Changing an antibody Fv against an Actinomycetes nuclear transport factor 2 family protein

The target is a nuclear transport factor 2 family protein from Actinomycetes: MTTEALQSTAQDVEQIRRLTHDYAWAIDNFLLDDLVALFTEDAIFDMRGFGAPAESAGREAVRAAFSAMIDSLGGCVHLTMNHLVDVDGDTATGRVYCHAFVLNPDGSRAENLALYEDAYARTVDGWKFSSRVIKPLLAGAPASDT

The starting Fv, numbered sequentially along each chain: VH: EVQLVESGGGLVQPGKSLKLSCEASGFSFGDGYSHWVRQAPGRGLESVAYISGDSSTKKYADAVKGRFTVSRDNAKNLLFLQMNILKSEDTAMYYCARSQFNTLYWGQGTMVTVSS VL: DIQMTQSPSSLPASLGDRVTINCQASQDIENLLNWYQQKPGKAPKLLIYYAKFLADGVPSRFSGSGSGRDSSFTISSLESEDIGSYYCQQSKDKFRTFGPGTKLEIK

Backbone model:
């Protein structure tokens, strides 16, 4: 592997990590257009682990899913971390933990832990999500301890 | 897994009162709004009331305004519908529902029959 | 309140027919419209959300379209298990309102 190939791969990893930060920023600031633009036209977004009615395929379905999620929140902060990225030419995969802090519309607060299972694609406009599957972590504890 | 279980239905005379309960479990995400939706026998679905997660916002169908009160106890994961001055036209299956991703998750319903 | 209308109220059809149900809102609800199927004695089941997307496990013969005030729901080839009542529901307003329903019957 040449020095230029190693530097190009490192730049790709950096751009993909930035994409994850842009996602969190867009959700946390309710920037729906910016959020949707991070996905390819045929991207998959899947929040069925958190109760979504289906996986979302294509930008229009992705927009609907994000709109529904944003409408369900009084506010949120998503902290993404431990991002593992594997680049293979014009595609890549990733895994990232997300610790989300949620303000519910009733004023109560909650926290969620999730694993994001990502795929990425290089486009003329840079790297974008080709899929994001969101799986809850440490879910299944009873909801009712006072 | 998400579950909603209604209770408290039954046969009641006109002018009397009845209180419905709904126990929610398995909800980890959502806007906190909860709903009562009813369906008279052979008729369509009609929203009766909703309540915000902190109980600060409530709304009622015109047909029940002043007679029904929606409330909740978040510590116990309970939603209530107090129905006063019941009329024969209140006879219906009453569903508890919760909003998630702009769709409704439904309980199985509890039947209220208002008859002499 | 957002008032919802729905037509037809009753729809007798034969197996294999293409059937269409129309729904209209009293104001612009964008794409914030759901379709539910209800079997006798059962709670409503979500078929379509955001006017056109299928819920999990819903067969591809079901479809939805529309935006603004007008939406439609189509079964491309009617099957015997499709008997039941169908309701549109707006989700623009927190006070959810429903169309009056369409009873689908197999001739």
């Amino acid at each position: 592997m040449t020095t230029e190939a190693l530097q190009s791969t490192a730049q790709d990893v950096e751009q993909i990590r930035r994409l994850t930060h842009d996602y969190a920023w867009a959700i946390d600031n309710f920037l729906l257009d910016d959020l949707v633009a991070l996905f390819t036209e045929d991207a998959i977004f899947d929040m069925r682990g958190f109760g979504a009615p289906a996986e979302s395929a294509g930008r229009e379905a992705v927009r609907a899913a994000f709109s529904a999620m944003i409408d369900s929140l009084g506010g949120c902060v998503h902290l993404t971390m431990n991002h593992l990225v594997d680049v293979d030419g014009d595609t890549a995969t990733g895994r990232v933990y997300c610790h989300a802090f949620v303000l519910n519309p009733d004023g109560s607060r909650a926290e969620n832990l999730a694993l994001y299972e990502d795929a990425y694609a290089r486009t003329v406009d840079g790297w974008k999500f080709s899929s994001r599957v969101i799986k809850p972590l440490l879910a299944g504890a009873p909801a009712s301890d006072t | 897994e998400v579950q909603l279980v209604e209770s408290g239905g039954g046969l009641v005379q006109p002018g009397k009162s009845l209180k419905l309960s709904c126990e929610a479990s398995g909800f980890s995400f959502g806007d906190g709004y909860s709903h009562w939706v009813r369906q008279a026998p052979g008729r369509g679905l009609e929203s009766v009331a909703y309540i915000s997660g902190d109980s600060s916002t409530k709304k009622y169908a015109d047909a029940v305004k002043g007679r029904f009160t929606v409330s909740r106890d978040n510590a116990k994961n309970l939603l209530f519908l107090q129905m006063n001055i019941l009329k024969s036209e209140d006879t219906a299956m009453y569903y508890c529902a919760r909003s998630q991703f702009n769709t409704l998750y439904w309980g199985q319903g509890t039947m209220v029959t208002v008859s002499s | 309140d957002i008032q919802m209308t729905q037509s037809p109220s009753s729809l007798p059809a034969s197996l294999g027919d293409r059937v269409t149900i129309n729904c209209q809102a009293s104001q612009d609800i964008e794409n914030l419209l759901n379709w539910y199927q209800q079997k006798p004695g059962k709670a409503p089941k979500l078929l379509i959300y955001y006017a056109k997307f299928l819920a999990d496990g819903v067969p591809s013969r079901f479809s939805g379209s529309g935006s603004g005030r007008d939406s439609s729901f189509t079964i491309s080839s009617l099957e015997s298990e499709d008997i039941g009542s169908y309701y549109c529901q707006q989700s623009k307003d927190k006070f959810r309102t429903f169309g009056p329903g369409t009873k689908l019957e197999i001739k």

All structures and effects on binding here come from computational prediction, not from laboratory measurement.

Trial 1. The change is VL F53A, in CDR-L2, where Phe53 lies against Glu60, Ala61 and Ala64 on a target helix. The predicted result is a large loss of binding relative to the starting design, which stays as the template. No reliable pose emerges for the variant. Small alanines leave a fairly flat helix face, and a methyl group probably cannot cover it as the ring does.

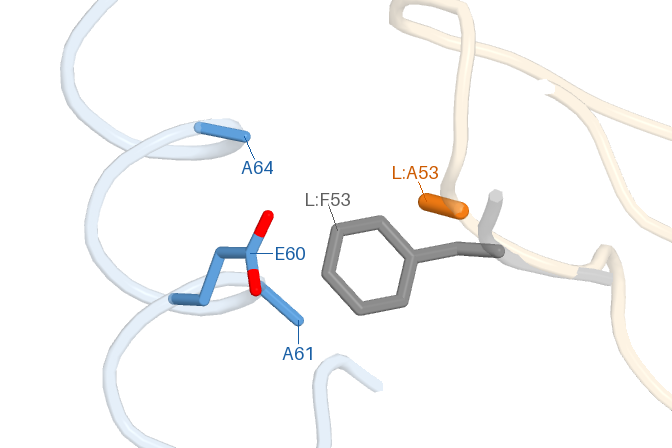
VL F53A beside target Glu60, Ala61 and Ala64, with the old side chain gray, the new one orange and target residues blue. Only one of the repeated predictions is pictured each time, with dashes for its possible hydrogen bonds; the text goes by what most predictions agree on, which may be fewer bonds.

Trial 2. VL D56T replaces a CDR-L2 aspartate that forms a salt bridge with target Arg48, touches Ala54 and shares a backbone hydrogen bond with Pro53. With threonine in place, predicted binding falls, so Asp56 stays. Thr56 keeps the backbone bond and adds another to the Pro53 backbone, but the Arg48 and Ala54 contacts go. The pose also shifts, separating VH Asp31 from target Ser72 and VH Asp54 from target Asp106. The charge pair seems to help hold the Fv in position.

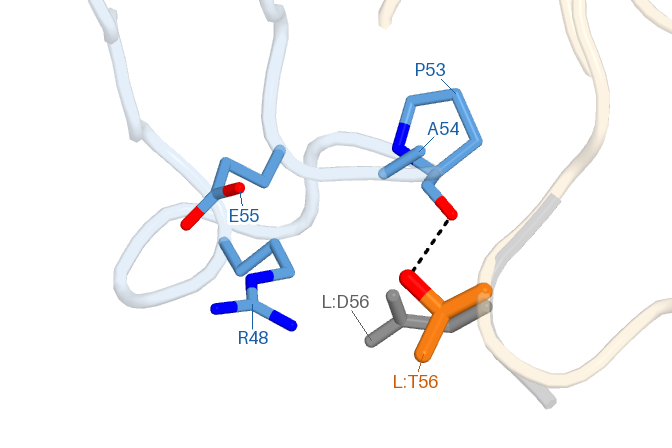
VL D56T with target Arg48, Pro53, Ala54 and Glu55.

Trial 3. VL Y49H alters a framework tyrosine that rests on Pro53 and Ala54 in a target loop. Predicted affinity drops sharply, and the change is discarded. The variant cannot be placed with confidence. Aromatic rings stack well on proline, but histidine is smaller and more polar, so it may be a poor stand-in here.

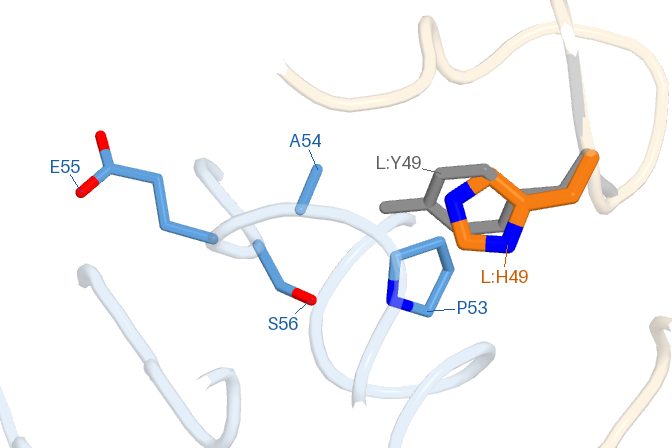
VL Y49H, overlaid on the earlier pose, with target Pro53, Ala54, Glu55 and Ser56.

Trial 4. VH F101T is in CDR-H3, where Phe101 contacts target Met47, Gly51 and Ala52 in a loop and Met69 on the helix. Once threonine is introduced, the modelled interaction weakens greatly, and the template keeps Phe101. There is no dependable pose to inspect. Presumably a short, partly polar side chain cannot fill the hydrophobic space between loop and helix.

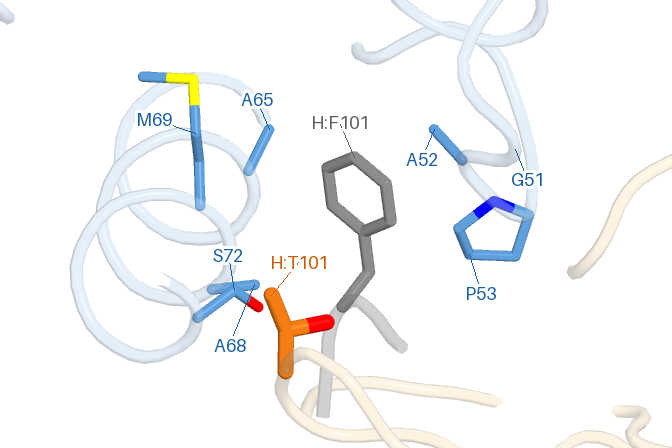
VH F101T, overlaid on the earlier pose, with target Gly51, Ala52, Pro53, Ala68 and Met69.

Trial 5. VH G53K puts lysine in place of a CDR-H2 glycine that only grazes target Asp106. Relative to the template, it is predicted to bind far worse and is dropped. Again the pose is uncertain. An opposite charge near an aspartate looks attractive, but this spot may lack room for a long side chain, or the CDR may need glycine's backbone freedom.

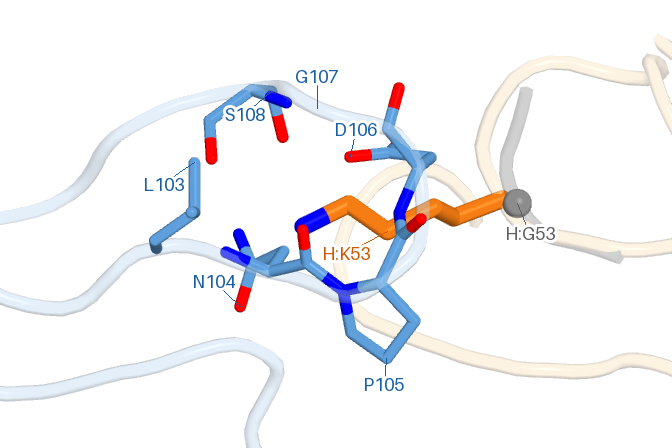
VH G53K, overlaid on the earlier pose, with the target stretch from Leu103 to Ser108.

Trial 6. VL L32R changes a CDR-L1 leucine that has no consistent contact with the target. Predicted affinity improves, and this variant becomes the template. Arg32 reaches Asp71 on the target helix and forms a salt bridge. Other contacts appear too: VH Asn102 hydrogen bonds to the same Asp71, VH Phe101 meets target Phe50, and VL Tyr50 meets target Ser67. The long, positive side chain probably gains both directly and by settling its neighbours against the target.

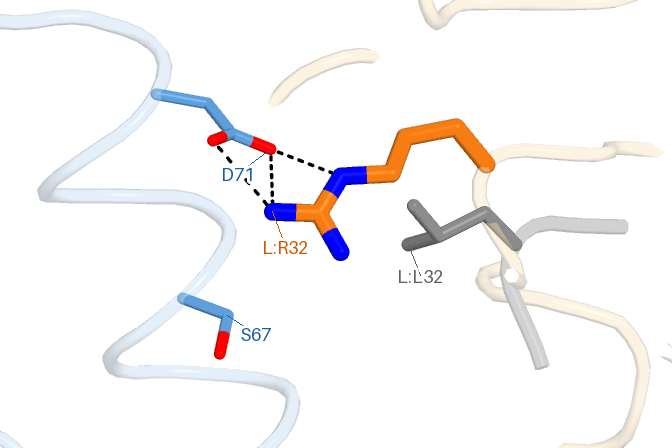
VL L32R with target Ser67 and Asp71.

Trial 7. VL Y49L returns to the framework tyrosine over target Pro53 and Ala54, this time with leucine. The computed result is a large loss relative to the template, so Tyr49 remains. No trustworthy pose is found. Taken with the histidine variant, this suggests that neither a smaller ring nor hydrophobicity alone replaces tyrosine's broad, flat face.

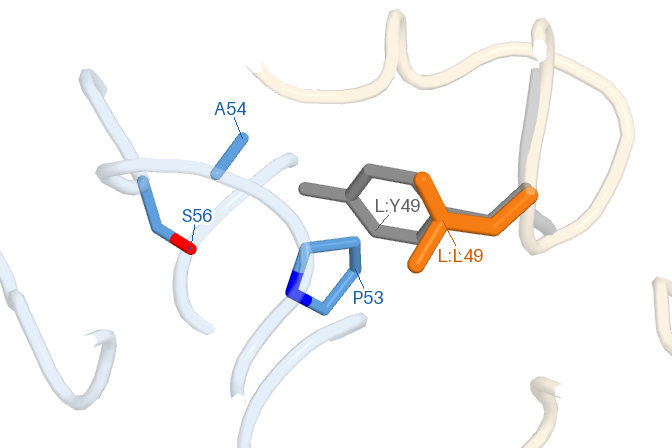
VL Y49L, overlaid on the earlier pose, with target Pro53, Ala54 and Ser56.

Trial 8. VH D54E lengthens a CDR-H2 aspartate that touches target Asp106 and hydrogen bonds to it through its own backbone, bringing two negative charges close together. With glutamate in place, predicted binding stays about level, and the template is unchanged. Glu54 keeps the backbone bond, while its packing moves from Asp106 to target Ser108. The close charge clash is gone, but any relief may be offset by the lost packing on Asp106.

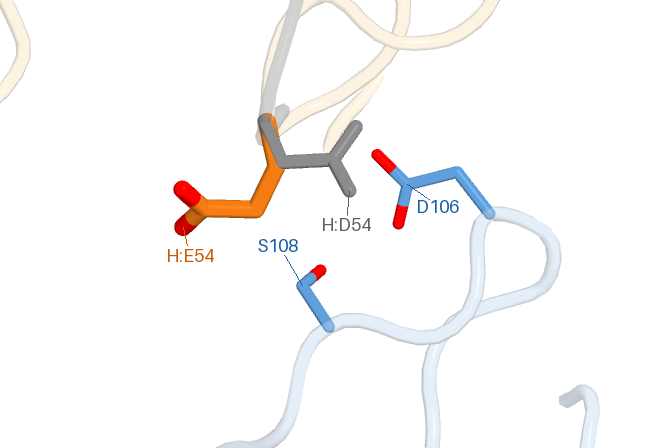
VH D54E with target Asp106 and Ser108.

Trial 9. VH D54Y swaps that same aspartate, next to target Asp106, for a large neutral ring. Predicted affinity goes down, and the change is not kept. Tyr54 preserves the backbone bond and lies against target Gly107 and Ser108 instead of Asp106. Removing the charge is evidently not enough, perhaps because a bulky ring fits this small polar turn poorly.

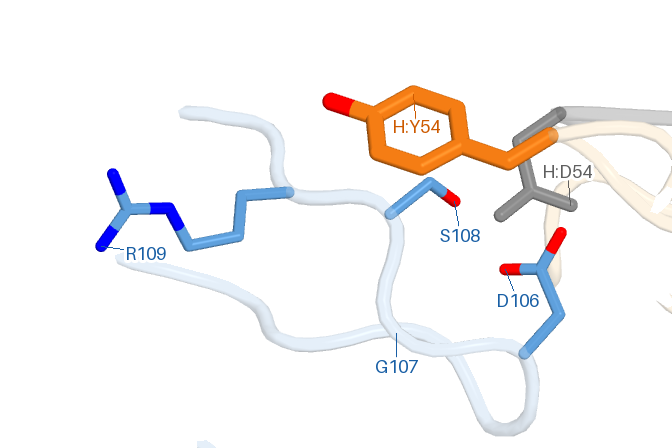
VH D54Y with target Asp106, Gly107, Ser108 and Arg109.

Trial 10. VH D54N turns the carboxylate beside target Asp106 into an amide of similar size. The modelled interaction strengthens, and Asn54 joins the template. It retains the backbone bond and the packing on Asp106, adds contact with target Ser108, and makes a new hydrogen bond to the Asp106 backbone. Unlike glutamate or tyrosine, asparagine seems to relieve the repulsion while preserving the close fit, and its amide can donate a hydrogen bond where aspartate cannot.

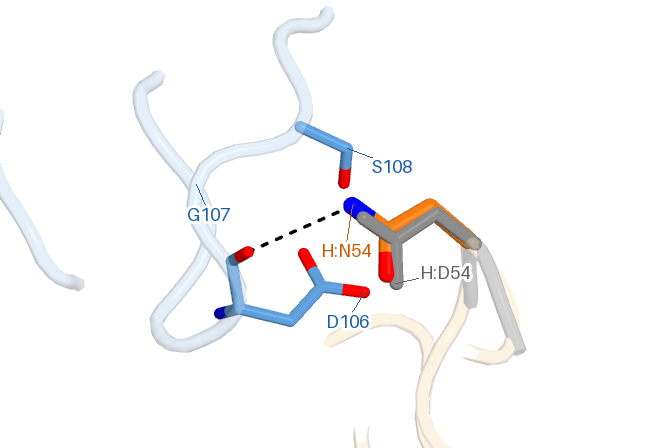
VH D54N with target Asp106, Gly107 and Ser108.

Trial 11. VH Q100I changes a CDR-H3 glutamine that only brushes target Gly51. It is predicted to bind better than the template and is carried forward. Ile100 sits against Gly51, and VH Phe29 picks up contact with target Ser72. Glycine leaves its backbone exposed, and a compact nonpolar side chain probably covers it more snugly than a flexible, polar glutamine.

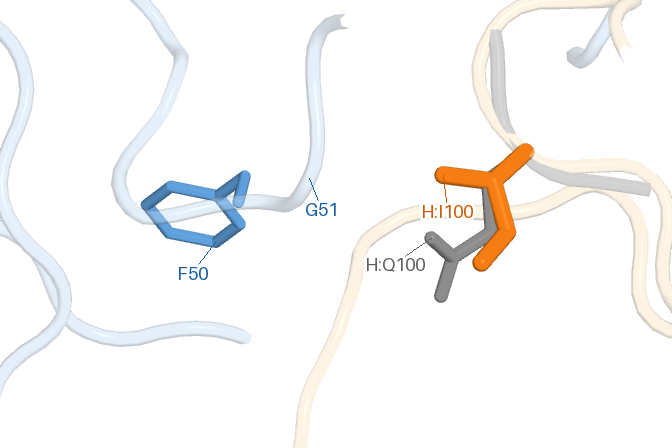
VH Q100I with target Phe50 and Gly51.

Trial 12. VL Y49L comes up again, now with VH Asn54 and Ile100 present and Tyr49 still on target Pro53 and Ala54. Predicted affinity declines steeply, so the tyrosine stays. This time there is a pose to read: Leu49 touches Pro53 but misses Ala54, and VH Phe29 loses target Ser72. That supports the idea that the large ring is needed to span both loop residues.

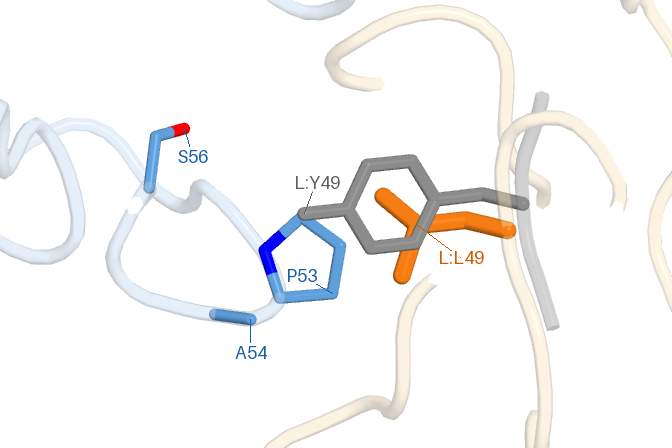
VL Y49L with target Pro53, Ala54 and Ser56.

Trial 13. VH N54Y replaces the asparagine that hydrogen bonds to target Asp106 and packs against it and Ser108. The prediction is a loss of binding relative to the template, which keeps Asn54. Tyr54 holds the bond from its own backbone and the Ser108 contact, but gives up the second hydrogen bond and the packing on Asp106. Both residues are neutral, so size and hydrogen bond geometry are the likely difference.

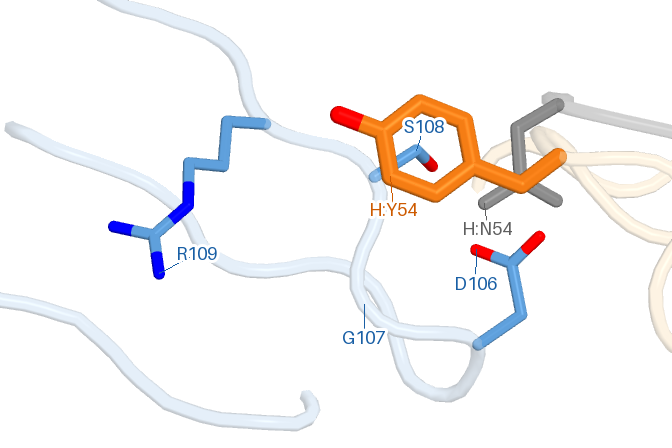
VH N54Y with target Asp106, Gly107, Ser108 and Arg109.

Trial 14. VH N102D puts a charge on the CDR-H3 residue that hydrogen bonds to target Asp71. With aspartate there, predicted binding falls, and the change is set aside. Asp102 has no stable target contact, probably because it cannot donate the bond and is repelled by Asp71. Elsewhere, VH Phe29, Asp31 and Phe101 lose target Ser72, Pro105 and Ala68, respectively. New packing of VH Phe27 on target Asn112 and VL Lys52 on target Glu60 apparently does not compensate.

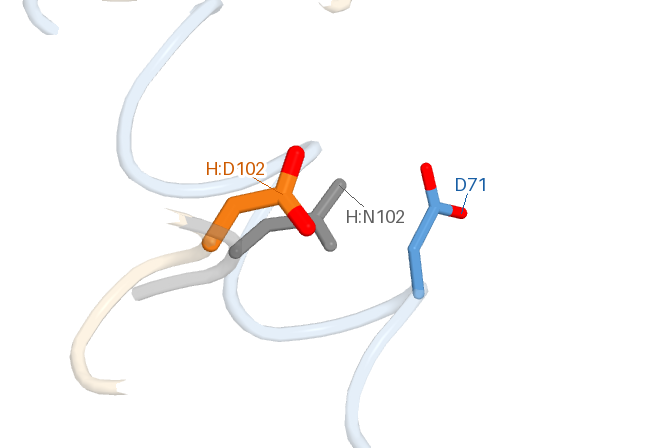
VH N102D with target Asp71.

Trial 15. VL L54V shortens a CDR-L2 leucine that makes only glancing contact with target Ala54. Predicted affinity is essentially flat, and the template keeps Leu54. Valine is just as marginal a contact, so this side chain probably contributes little to the interface.

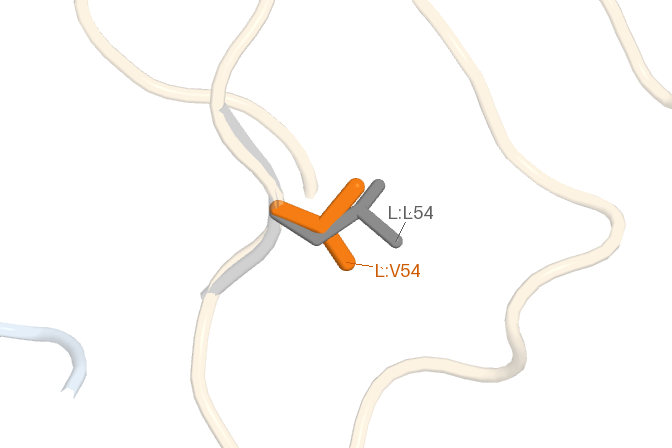
VL L54V, with no target residue near enough to be drawn.

Trial 16. VL A55R enlarges a CDR-L2 alanine at the fringe of target Pro53 and Ala54. The modelled interaction stays about the same, and the change is not adopted. Arg55 lies against Pro53, and VL Asp56 gains a hydrogen bond to the backbone of target Glu55. These added contacts do not explain the level outcome.

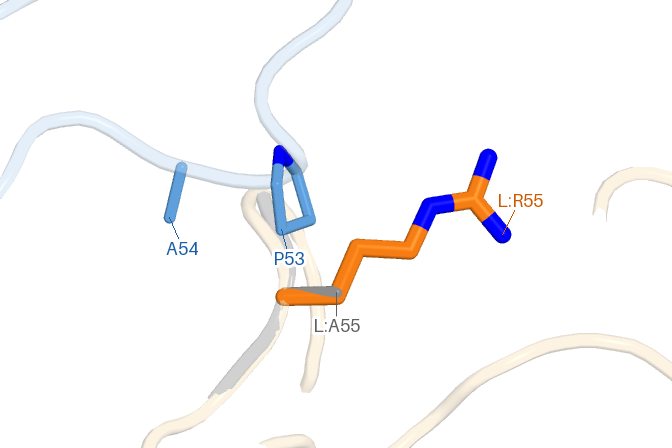
VL A55R with target Pro53 and Ala54.

The best design overall carries VL L32R, VH D54N and VH Q100I. It has a confidently modelled interface and is predicted to bind far better than the starting Fv: VH: EVQLVESGGGLVQPGKSLKLSCEASGFSFGDGYSHWVRQAPGRGLESVAYISGNSSTKKYADAVKGRFTVSRDNAKNLLFLQMNILKSEDTAMYYCARSIFNTLYWGQGTMVTVSS VL: DIQMTQSPSSLPASLGDRVTINCQASQDIENRLNWYQQKPGKAPKLLIYYAKFLADGVPSRFSGSGSGRDSSFTISSLESEDIGSYYCQQSKDKFRTFGPGTKLEIK

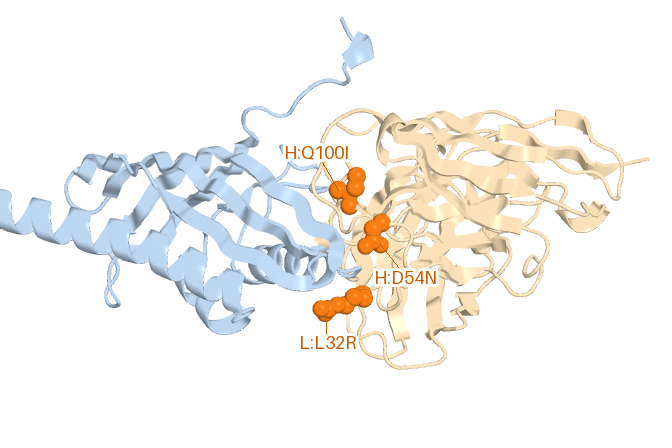
The whole final complex, with the target pale blue, the binder pale orange and the side chains that differ from the start as orange spheres.

For this target, the predictions favor large aromatic side chains at three anchors: VH Phe101 between the target's Met47 to Pro53 loop and Met69, VL Tyr49 over target Pro53 and Ala54, and VL Phe53 on the helix at target Ala61 and Ala64. Nonpolar VH Ile100 helps cover target Gly51. VH Phe27 and Phe29 also flank target Phe50 in the final model, though neither is tested.

Around that core, the predictions favor matched polar partners. Target Asp71 takes a positive charge from VL Arg32 and a hydrogen bond from VH Asn102, target Arg48 pairs with VL Asp56, and target Asp106 prefers a small neutral amide at VH 54. By the same predictions, avoid shrinking the aromatic anchors, removing the VL Asp56 charge, placing aspartates against target Asp71 or Asp106, or putting lysine at VH 53 or tyrosine at VH 54. VL 54 and 55 tolerate the changes tried, with no expected gain.